# Designing a minibinder against Delta(5)-3-ketosteroid isomerase

Target, Delta(5)-3-ketosteroid isomerase from Sphingomonadales: MPELPEMAKGQLAGQAGALPAEHIRDVFVRYTELFSDCDDDGVAALYAEDAVLRDPVTGPAVQGRQAIRDWYQMAFDAMDCPMDMRLEGAVRVAGNLAAAALVVRTHSNGQPLRVDTLDVMQFNDDGLIAAMDAYFGPSNYHMD

Starting binder: MRYRFRFAEDEDIEDLLEVIAYFYRRMERFVRRKEAGGGPVSDVPLEFLEWFAELIEELRRRQ

A model of the two together, with the target as the first chain:
């Protein structure tokens, strides 16, 4: 009798407490709305107290909810608010891990700017974001 | 702290530099306003400014 692949056993056994996939999808939707409104307090409230943010993933890690809130405050002050952040396609969910493609439209010095990201989130058992890595780099900036 | 940056051969370095430099100036303005308001400026804005400055330096090297 063939045994299950080791990877499949990990996926089947890996969830402690069932975070509903719908909760995770709702957090991504709320994230896009709060981000679009440049609501630094609202976005930070989605994160766990001890969460880690990398945005972009190649940049410095931001540790803790207060530091993450300060990061969003600075970022939103630098941007033309409000912005238009939308999900591009479905949120991918695997246990408490999730990823979604996002498209941000804003302006840089009056010129339209689009940035395409892939946001990877890990959630804690309370349904808060414990880790967030935003994947984007220079090739994801579109200034057309 | 030293950051590595990688660019595709066909990226528009001049347009990207203009965008990044614009955001850097606004982040620097944010820090100055916080300092002028008398409150502490956390290390997070300062660390990110350093990262951005290194990105700008690399983009200028590639112009």

All structures and outcomes here come from computational prediction and may not reflect real binding.

## Trial 1: Asp15→Met/Phe48→Trp

Incorporating Asp15→Met/Phe48→Trp into the binder raised predicted affinity, and this variant became the reference, the best design so far on which later trials built.

In the binder's first helix, Met15 kept aspartate's contact with target Met143 and added Tyr141. In the second helix, Phe48 had lain against target Pro56, Pro60, Trp71 and Met74; the larger tryptophan also reached Asp55, Gly59 and Val62. Both replacements plausibly buried more nonpolar surface, though their contributions could not be separated.

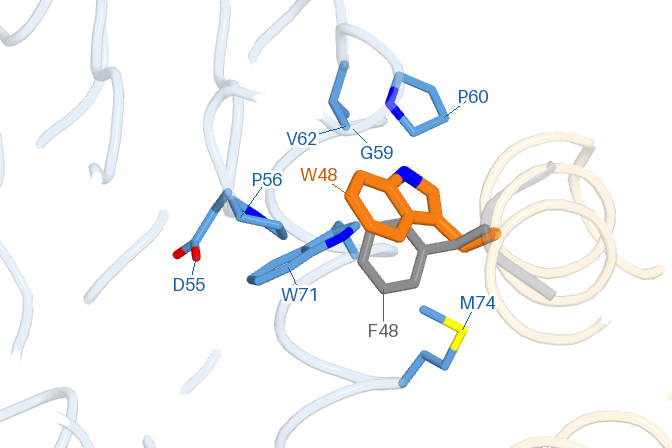
Phe48→Trp near target Pro56, Pro60, Trp71 and Met74, with the old side chain gray, the new one orange and target residues blue. Each close-up shows one of several predicted models, with close polar atoms joined by dashes; a bond that most other predictions lack is treated as absent in the text.

## Trial 2: Lys34→Gln/Glu47→Gln

The Lys34→Gln/Glu47→Gln variant was predicted to bind about as tightly as the reference, which stayed. Binder residue 34 still only grazed target Gln73, and residue 47 still rested on target Pro60. Neither charge appeared essential.

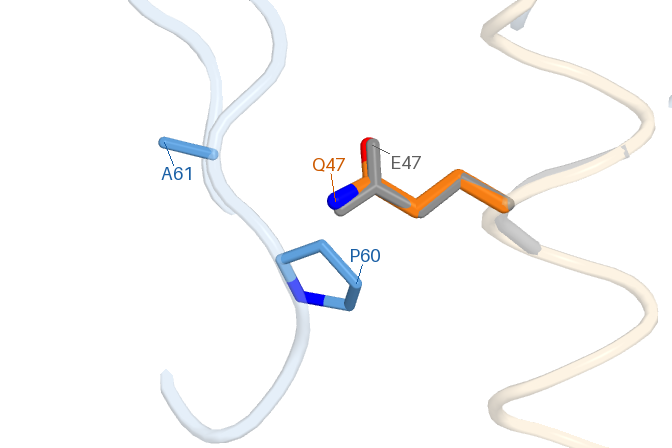
Glu47→Gln beside target Pro60 and Ala61.

## Trial 3: Glu11→Thr/Val44→Phe

For Glu11→Thr/Val44→Phe, expected binding was on par with the reference, and neither replacement was kept. In a binder loop, Thr11 gave up most of glutamate's contact with target Pro138 and Ser139. Phe44 met target Asp70 instead of valine's partners Val62, Ala67 and Trp71. Gains elsewhere, including a hydrogen bond from binder Trp48 to the target's Asp55 backbone, may have offset the losses.

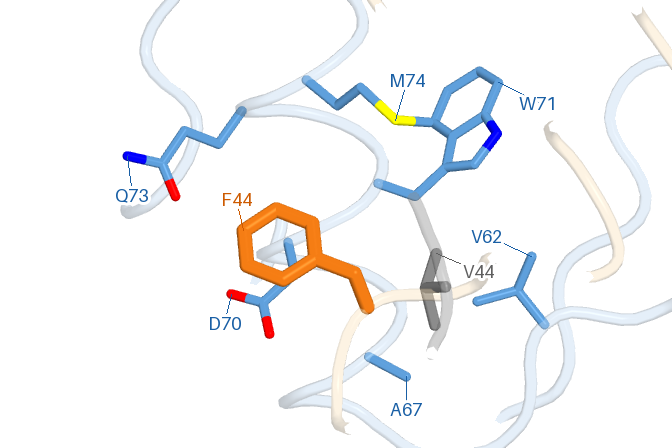
Val44→Phe with target Val62, Ala67, Asp70 and Trp71.

## Trial 4: Glu11→Met/Ser42→Gly

Introducing Glu11→Met/Ser42→Gly sharply reduced predicted affinity, and the pair was dropped. The binder could no longer be placed reliably. Its Glu11 had touched target Pro138 and Ser139, while Ser42 had only brushed target Asp70. Glycine may have loosened the loop before the second helix, but the contacts did not explain so large a loss.

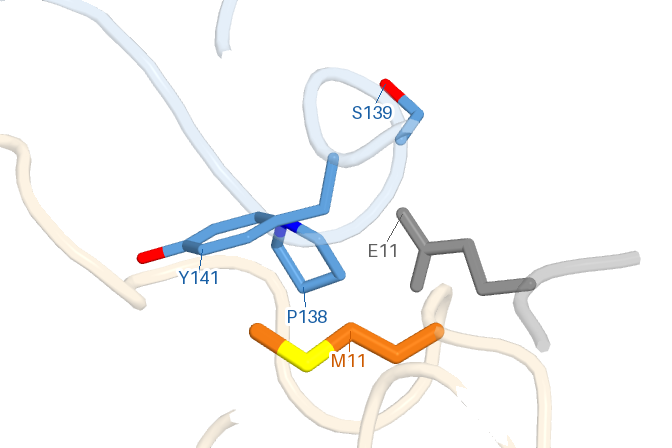
Glu11→Met, overlaid on the earlier design's pose, near target Pro138, Ser139 and Tyr141.

## Trial 5: Arg26→Ile/Lys34→Gln

The Arg26→Ile/Lys34→Gln variant was modelled as binding far less tightly and was discarded. No dependable bound arrangement emerged. Arg26, in the binder's first helix, had lain against target Ala78 and hydrogen-bonded to its backbone; an isoleucine side chain cannot donate such a bond. Since Lys34→Gln had been tolerated in trial 2, losing the arginine was the likelier cause.

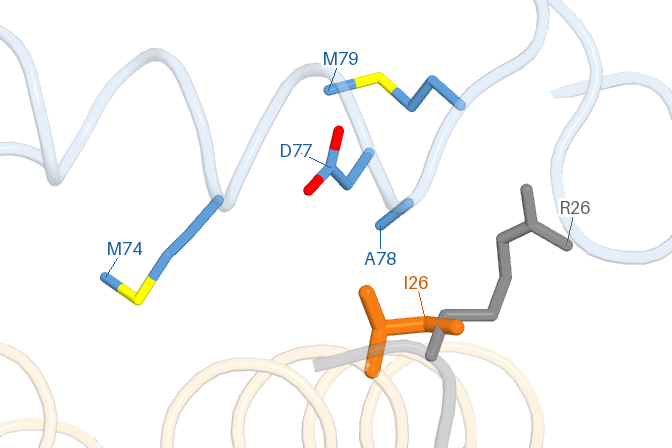
Arg26→Ile beside target Asp77, Ala78 and Met79.

## Trial 6: Phe30→Ile/Trp48→Leu

For Phe30→Ile/Trp48→Leu, expected binding was much weaker, so the reference stood. Binder Ile30 touched target Asp77 and Ala78 but lost the phenyl ring's contact with Gln73 and Met74. Leu48 kept only target Pro60, Val62 and Trp71. The salt bridge from binder Arg33 to target Asp77 also vanished. Smaller aliphatic groups probably covered this surface less well than the rings had.

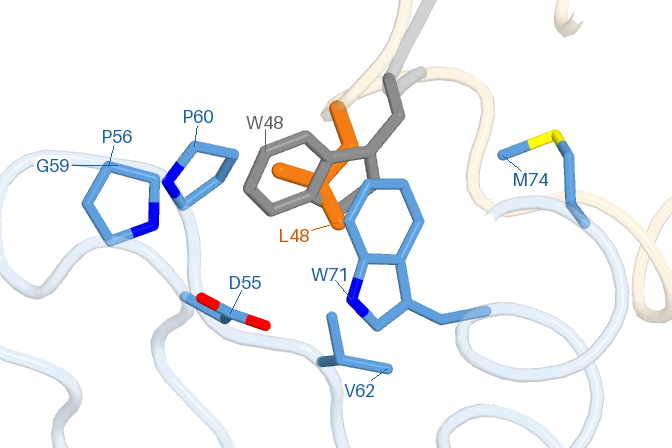
Trp48→Leu among target Pro56, Pro60, Val62, Trp71 and Met74.

## Trial 7: Glu11→Trp/Tyr22→Thr

Incorporating Glu11→Trp/Tyr22→Thr lowered predicted affinity and was not carried forward. Binder Trp11 found no partners beyond target Pro138 and Ser139, and binder Phe7 lost Pro138. In the first helix, Thr22 traded tyrosine's packing against target Ser108 and Asn109 for a hydrogen bond to Asn109, which may have been a poor exchange.

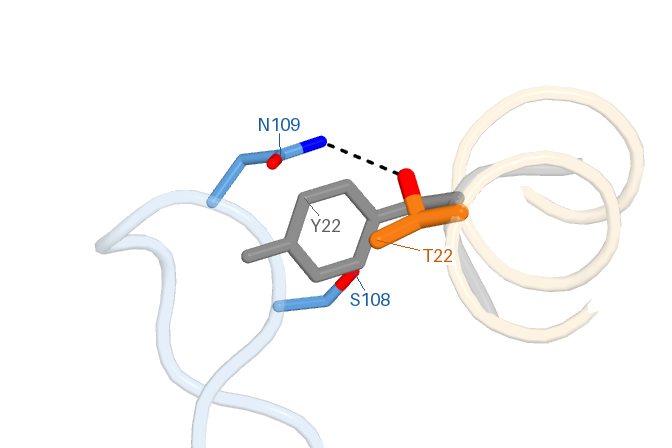
Tyr22→Thr beside target Ser108 and Asn109.

## Trial 8: Arg26→Leu/Ser42→Glu/Glu47→Gln

The Arg26→Leu/Ser42→Glu/Glu47→Gln variant was predicted to bind far less tightly and was set aside. Its placement was uncertain. Leucine removed the binder's hydrogen-bond donor facing target Ala78, and Glu42 may have been repelled by target Asp70. Either could have mattered more than the previously tolerated Glu47→Gln.

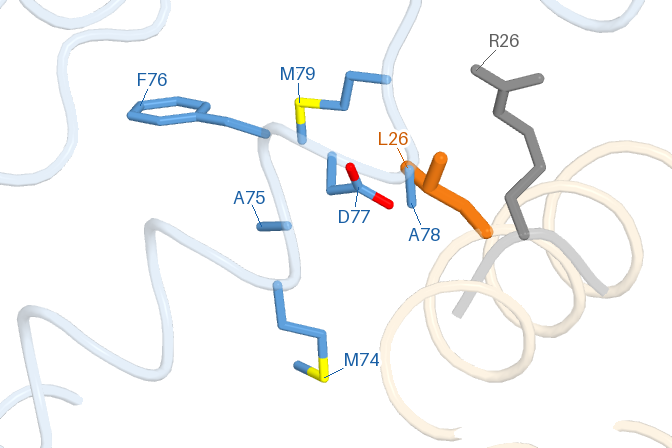
Arg26→Leu, overlaid on the earlier design's pose, near target Asp77, Ala78 and Met79.

## Trial 9: Arg29→Gln/Phe30→Tyr

For Arg29→Gln/Phe30→Tyr, expected binding roughly matched the reference, which remained. Binder residue 29 lost a marginal contact with target Asp77. Tyr30 preserved the ring's packing on target Gln73, Met74 and Asp77 and added a hydrogen bond to Gln73. Such bonds compete with water and often bring little net gain.

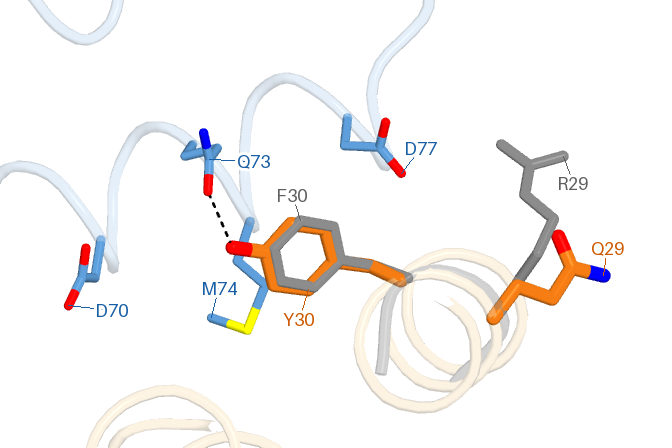
Arg29→Gln/Phe30→Tyr facing target Gln73, Met74 and Asp77.

## Trial 10: Arg26→Met/Met27→Ile

Introducing Arg26→Met/Met27→Ile greatly reduced predicted affinity, and neither replacement was retained. No trustworthy complex was obtained. Methionine at binder position 26 offered length but lacked the guanidinium group that had bonded to target Ala78. The change at position 27, which had touched target Met74, could also have contributed.

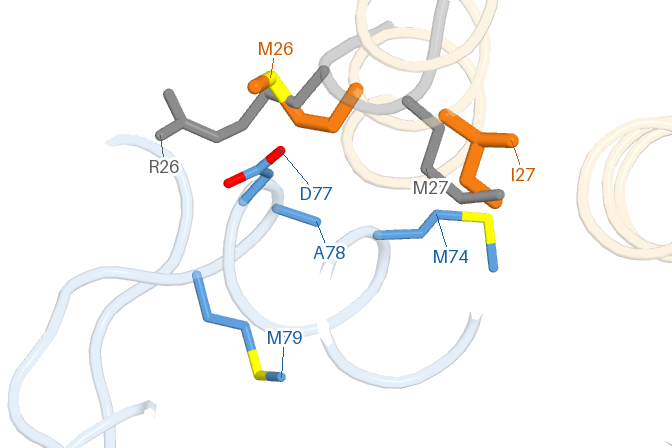
Arg26→Met/Met27→Ile near target Met74, Asp77 and Ala78.

## Trial 11: Phe7→Leu/Leu16→Phe/Arg29→His

The Phe7→Leu/Leu16→Phe/Arg29→His variant was predicted to bind about as tightly as the reference and did not replace it. Binder Leu7 lost target Pro138, and His29 had no lasting partner. In the first helix, Phe16 met target Pro138 and Tyr141 as leucine had, suggesting room for a ring there.

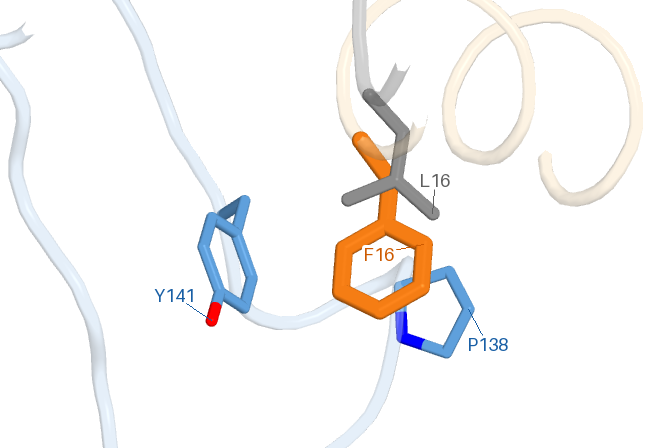
Leu16→Phe against target Pro138 and Tyr141.

## Trial 12: Val19→Tyr/Arg26→Ile

For Val19→Tyr/Arg26→Ile, expected binding was far weaker, and the variant was rejected. Its binding mode was unresolved. Binder Val19 had nestled among target Ser108, Leu113, Tyr141 and Met143, where tyrosine might be crowded. However, Arg26→Ile had already accompanied a similar collapse, so this trial said little about position 19.

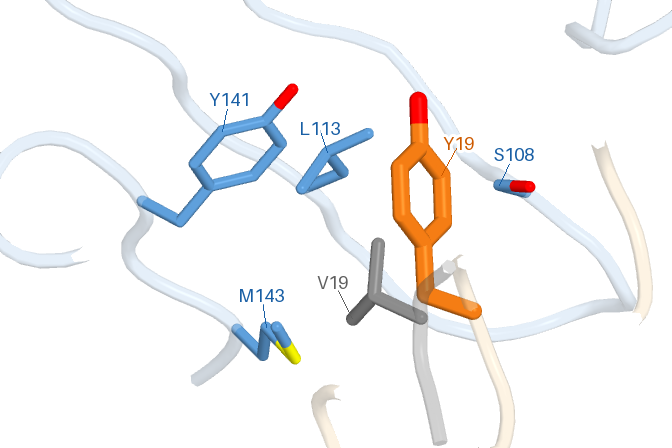
Val19→Tyr among target Ser108, Leu113, Tyr141 and Met143.

## Trial 13: Glu11→Arg/Leu16→Ile/Arg29→Ser

Incorporating Glu11→Arg/Leu16→Ile/Arg29→Ser reduced predicted affinity, leaving the reference unchanged. Binder Arg11 and Ser29 made no persistent target contact, and Ile16 kept target Pro138 but lost Tyr141. Thinner packing on this patch probably outweighed new contacts between binder Trp51 and target Thr58.

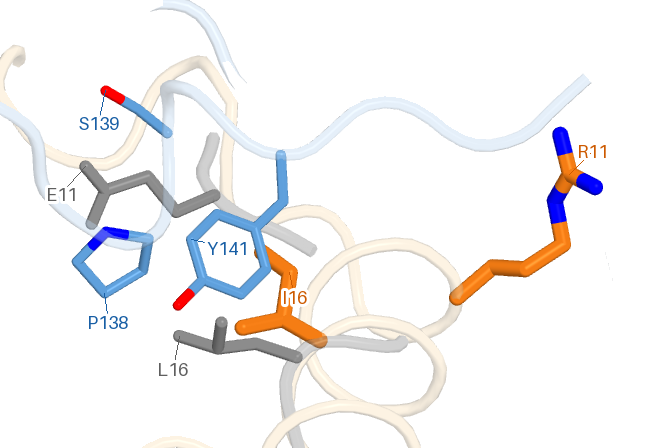
Glu11→Arg/Leu16→Ile near target Pro138, Ser139 and Tyr141.

## Trial 14: Glu11→Ile/Leu16→Phe/Gly39→Glu

The Glu11→Ile/Leu16→Phe/Gly39→Glu variant was predicted to bind more tightly and became the reference. The replaced residues kept their partners: target Pro138 and Ser139 for Ile11, target Pro138 and Tyr141 for Phe16, and none for loop residue 39. Isoleucine and phenylalanine may together have fitted around the nonpolar proline ring better. Yet Leu16→Phe had brought no net gain in trial 11, and the contacts did not reveal which replacement helped.

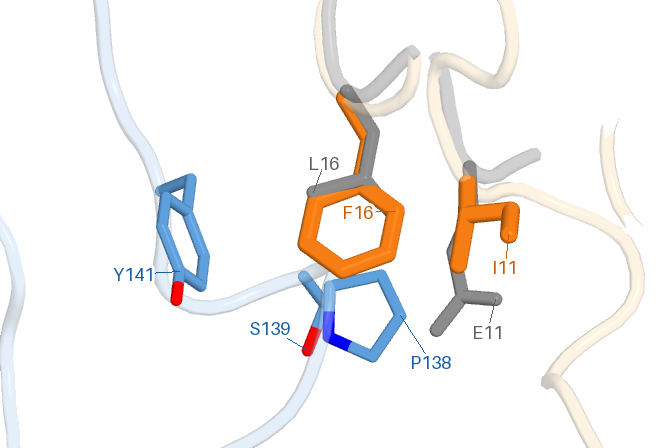
Glu11→Ile/Leu16→Phe against target Pro138, Ser139 and Tyr141.

## Trial 15: Tyr22→Glu/Glu47→Arg/Trp48→Tyr

For Tyr22→Glu/Glu47→Arg/Trp48→Tyr, expected binding was weaker, and the reference was kept. Binder Glu22 retained target Asn109 but lost Ser108. Arg47 added a hydrogen bond to the target's Ala61 backbone. Tyr48 hydrogen-bonded to target Trp71 and the backbones of Asp55 and Pro60, but no longer covered Pro56 or Gly59. The added polar contacts apparently did not repay the lost packing.

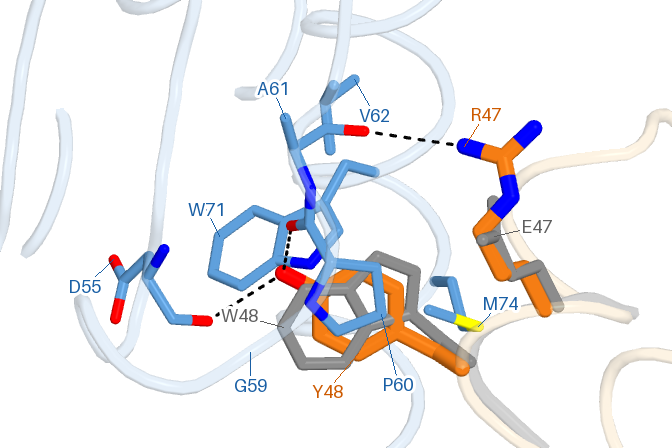
Glu47→Arg/Trp48→Tyr near target Asp55, Pro60, Ala61 and Trp71.

## Trial 16: Phe16→Leu/Arg26→Lys/Trp48→Tyr

Introducing Phe16→Leu/Arg26→Lys/Trp48→Tyr cut predicted affinity steeply, and the variant was abandoned. Binder Leu16 still touched target Pro138 and Tyr141. Lys26 rested on target Ala78 without the backbone hydrogen bond, hinting that positive charge alone could not substitute for arginine. Tyr48 bonded to the target's Asp55 backbone but lost Pro56, Gly59 and Met74, so several losses may have combined.

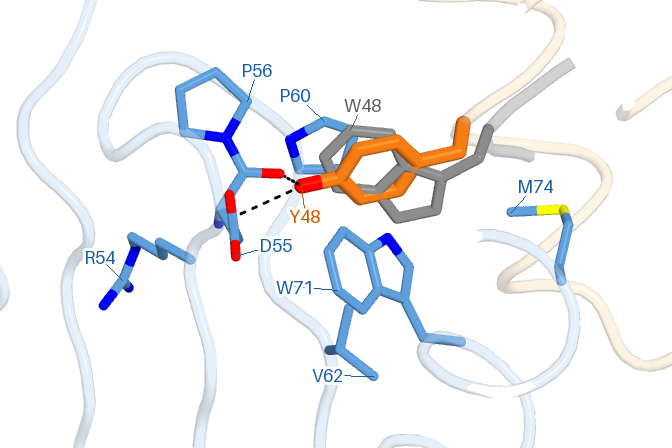
Trp48→Tyr with target Asp55, Pro56, Pro60, Trp71 and Met74.

## Trial 17: Phe16→Arg/Lys34→Glu

The Phe16→Arg/Lys34→Glu variant was modelled as binding far less tightly and was not kept. No reliable docked structure resulted. Arg16 put a charge where the binder had presented a nonpolar face to target Pro138 and Tyr141. That seemed the likelier problem, since Lys34 had scarcely reached target Gln73, although its charge reversal was never tested alone.

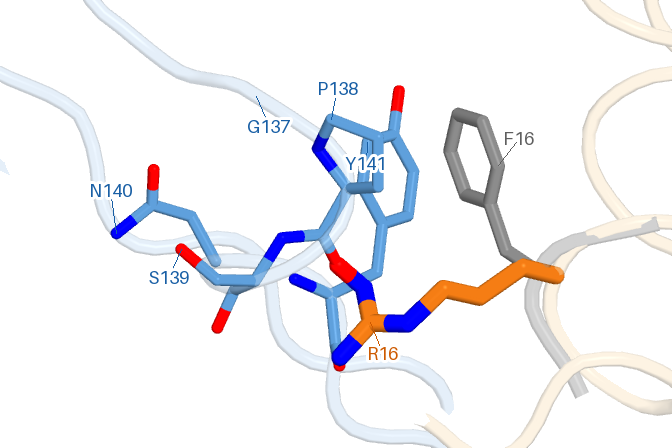
Phe16→Arg near target Pro138, Ser139 and Tyr141.

## Trial 18: Met27→Thr/Pro45→Val

For Met27→Thr/Pro45→Val, expected binding was stronger, and the variant became the reference. Thr27 and Val45, one in each binder helix, both kept contact with target Met74, though residue 27 lost Ala78. Binder Arg29 gained a hydrogen bond to the target's Asp77 backbone, and Ser42 settled against target Asp70. Meanwhile, binder Arg26 lost its hydrogen bond to Ala78, so that particular bond was evidently dispensable. The helices may have reseated slightly, but the contacts did not clearly explain the gain.

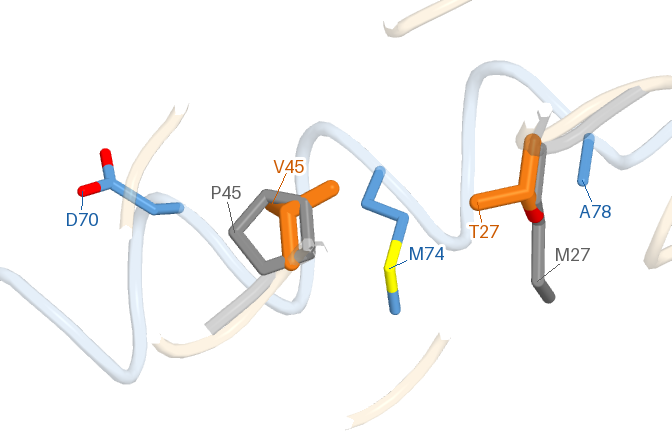
Met27→Thr/Pro45→Val around target Asp70, Met74 and Ala78.

## The final design

The trial 18 variant was the best overall, with a confidently modelled interface and far stronger predicted binding than the start. It carried Glu11→Ile/Asp15→Met/Leu16→Phe/Met27→Thr/Gly39→Glu/Pro45→Val/Phe48→Trp.

Final binder: MRYRFRFAEDIDIEMFLEVIAYFYRRTERFVRRKEAGGEPVSDVVLEWLEWFAELIEELRRRQ

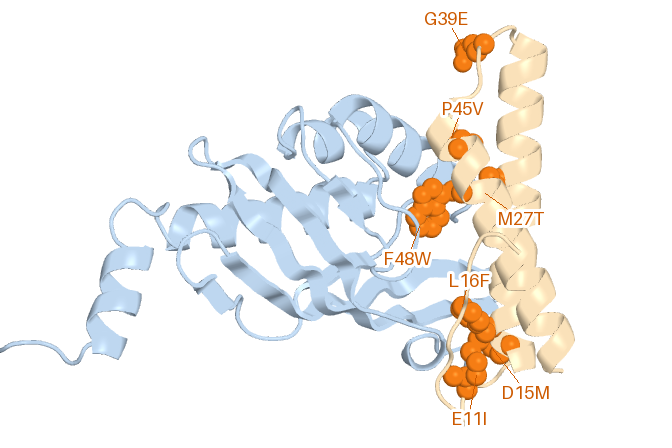
The final complex, with the target pale blue, the binder pale orange and side chains that differ from the start as orange spheres.

## What this target wants from a binder

The predictions favored broad nonpolar packing in two areas. Binder Trp48 spanned the target's Asp55–Val62 loop, Trp71 and Met74, supported by Val44, Val45 and Trp51. Binder Ile11, Met15, Phe16 and Val19 covered the surface around target Pro138, Tyr141 and Met143. Aromatic rings were also favored at binder position 22, against target Ser108 and Asn109, and at position 30, against target Gln73, Met74 and Asp77. Short Thr27 sufficed beside target Met74.

The main polar preference was arginine at binder position 26, since every variant lacking it fared far worse. In the final model it bonded to the target's Asp77 backbone and formed a salt bridge with Asp80, while binder Arg29 and Arg33 paired with Asp77.

Replacements always came in groups, so single-position preferences remain inferences. With that caution, the predictions favored avoiding charge at binder position 16, smaller side chains in place of Trp48 or Tyr22, loss of Arg26, and hydrogen bonds gained at the expense of packing.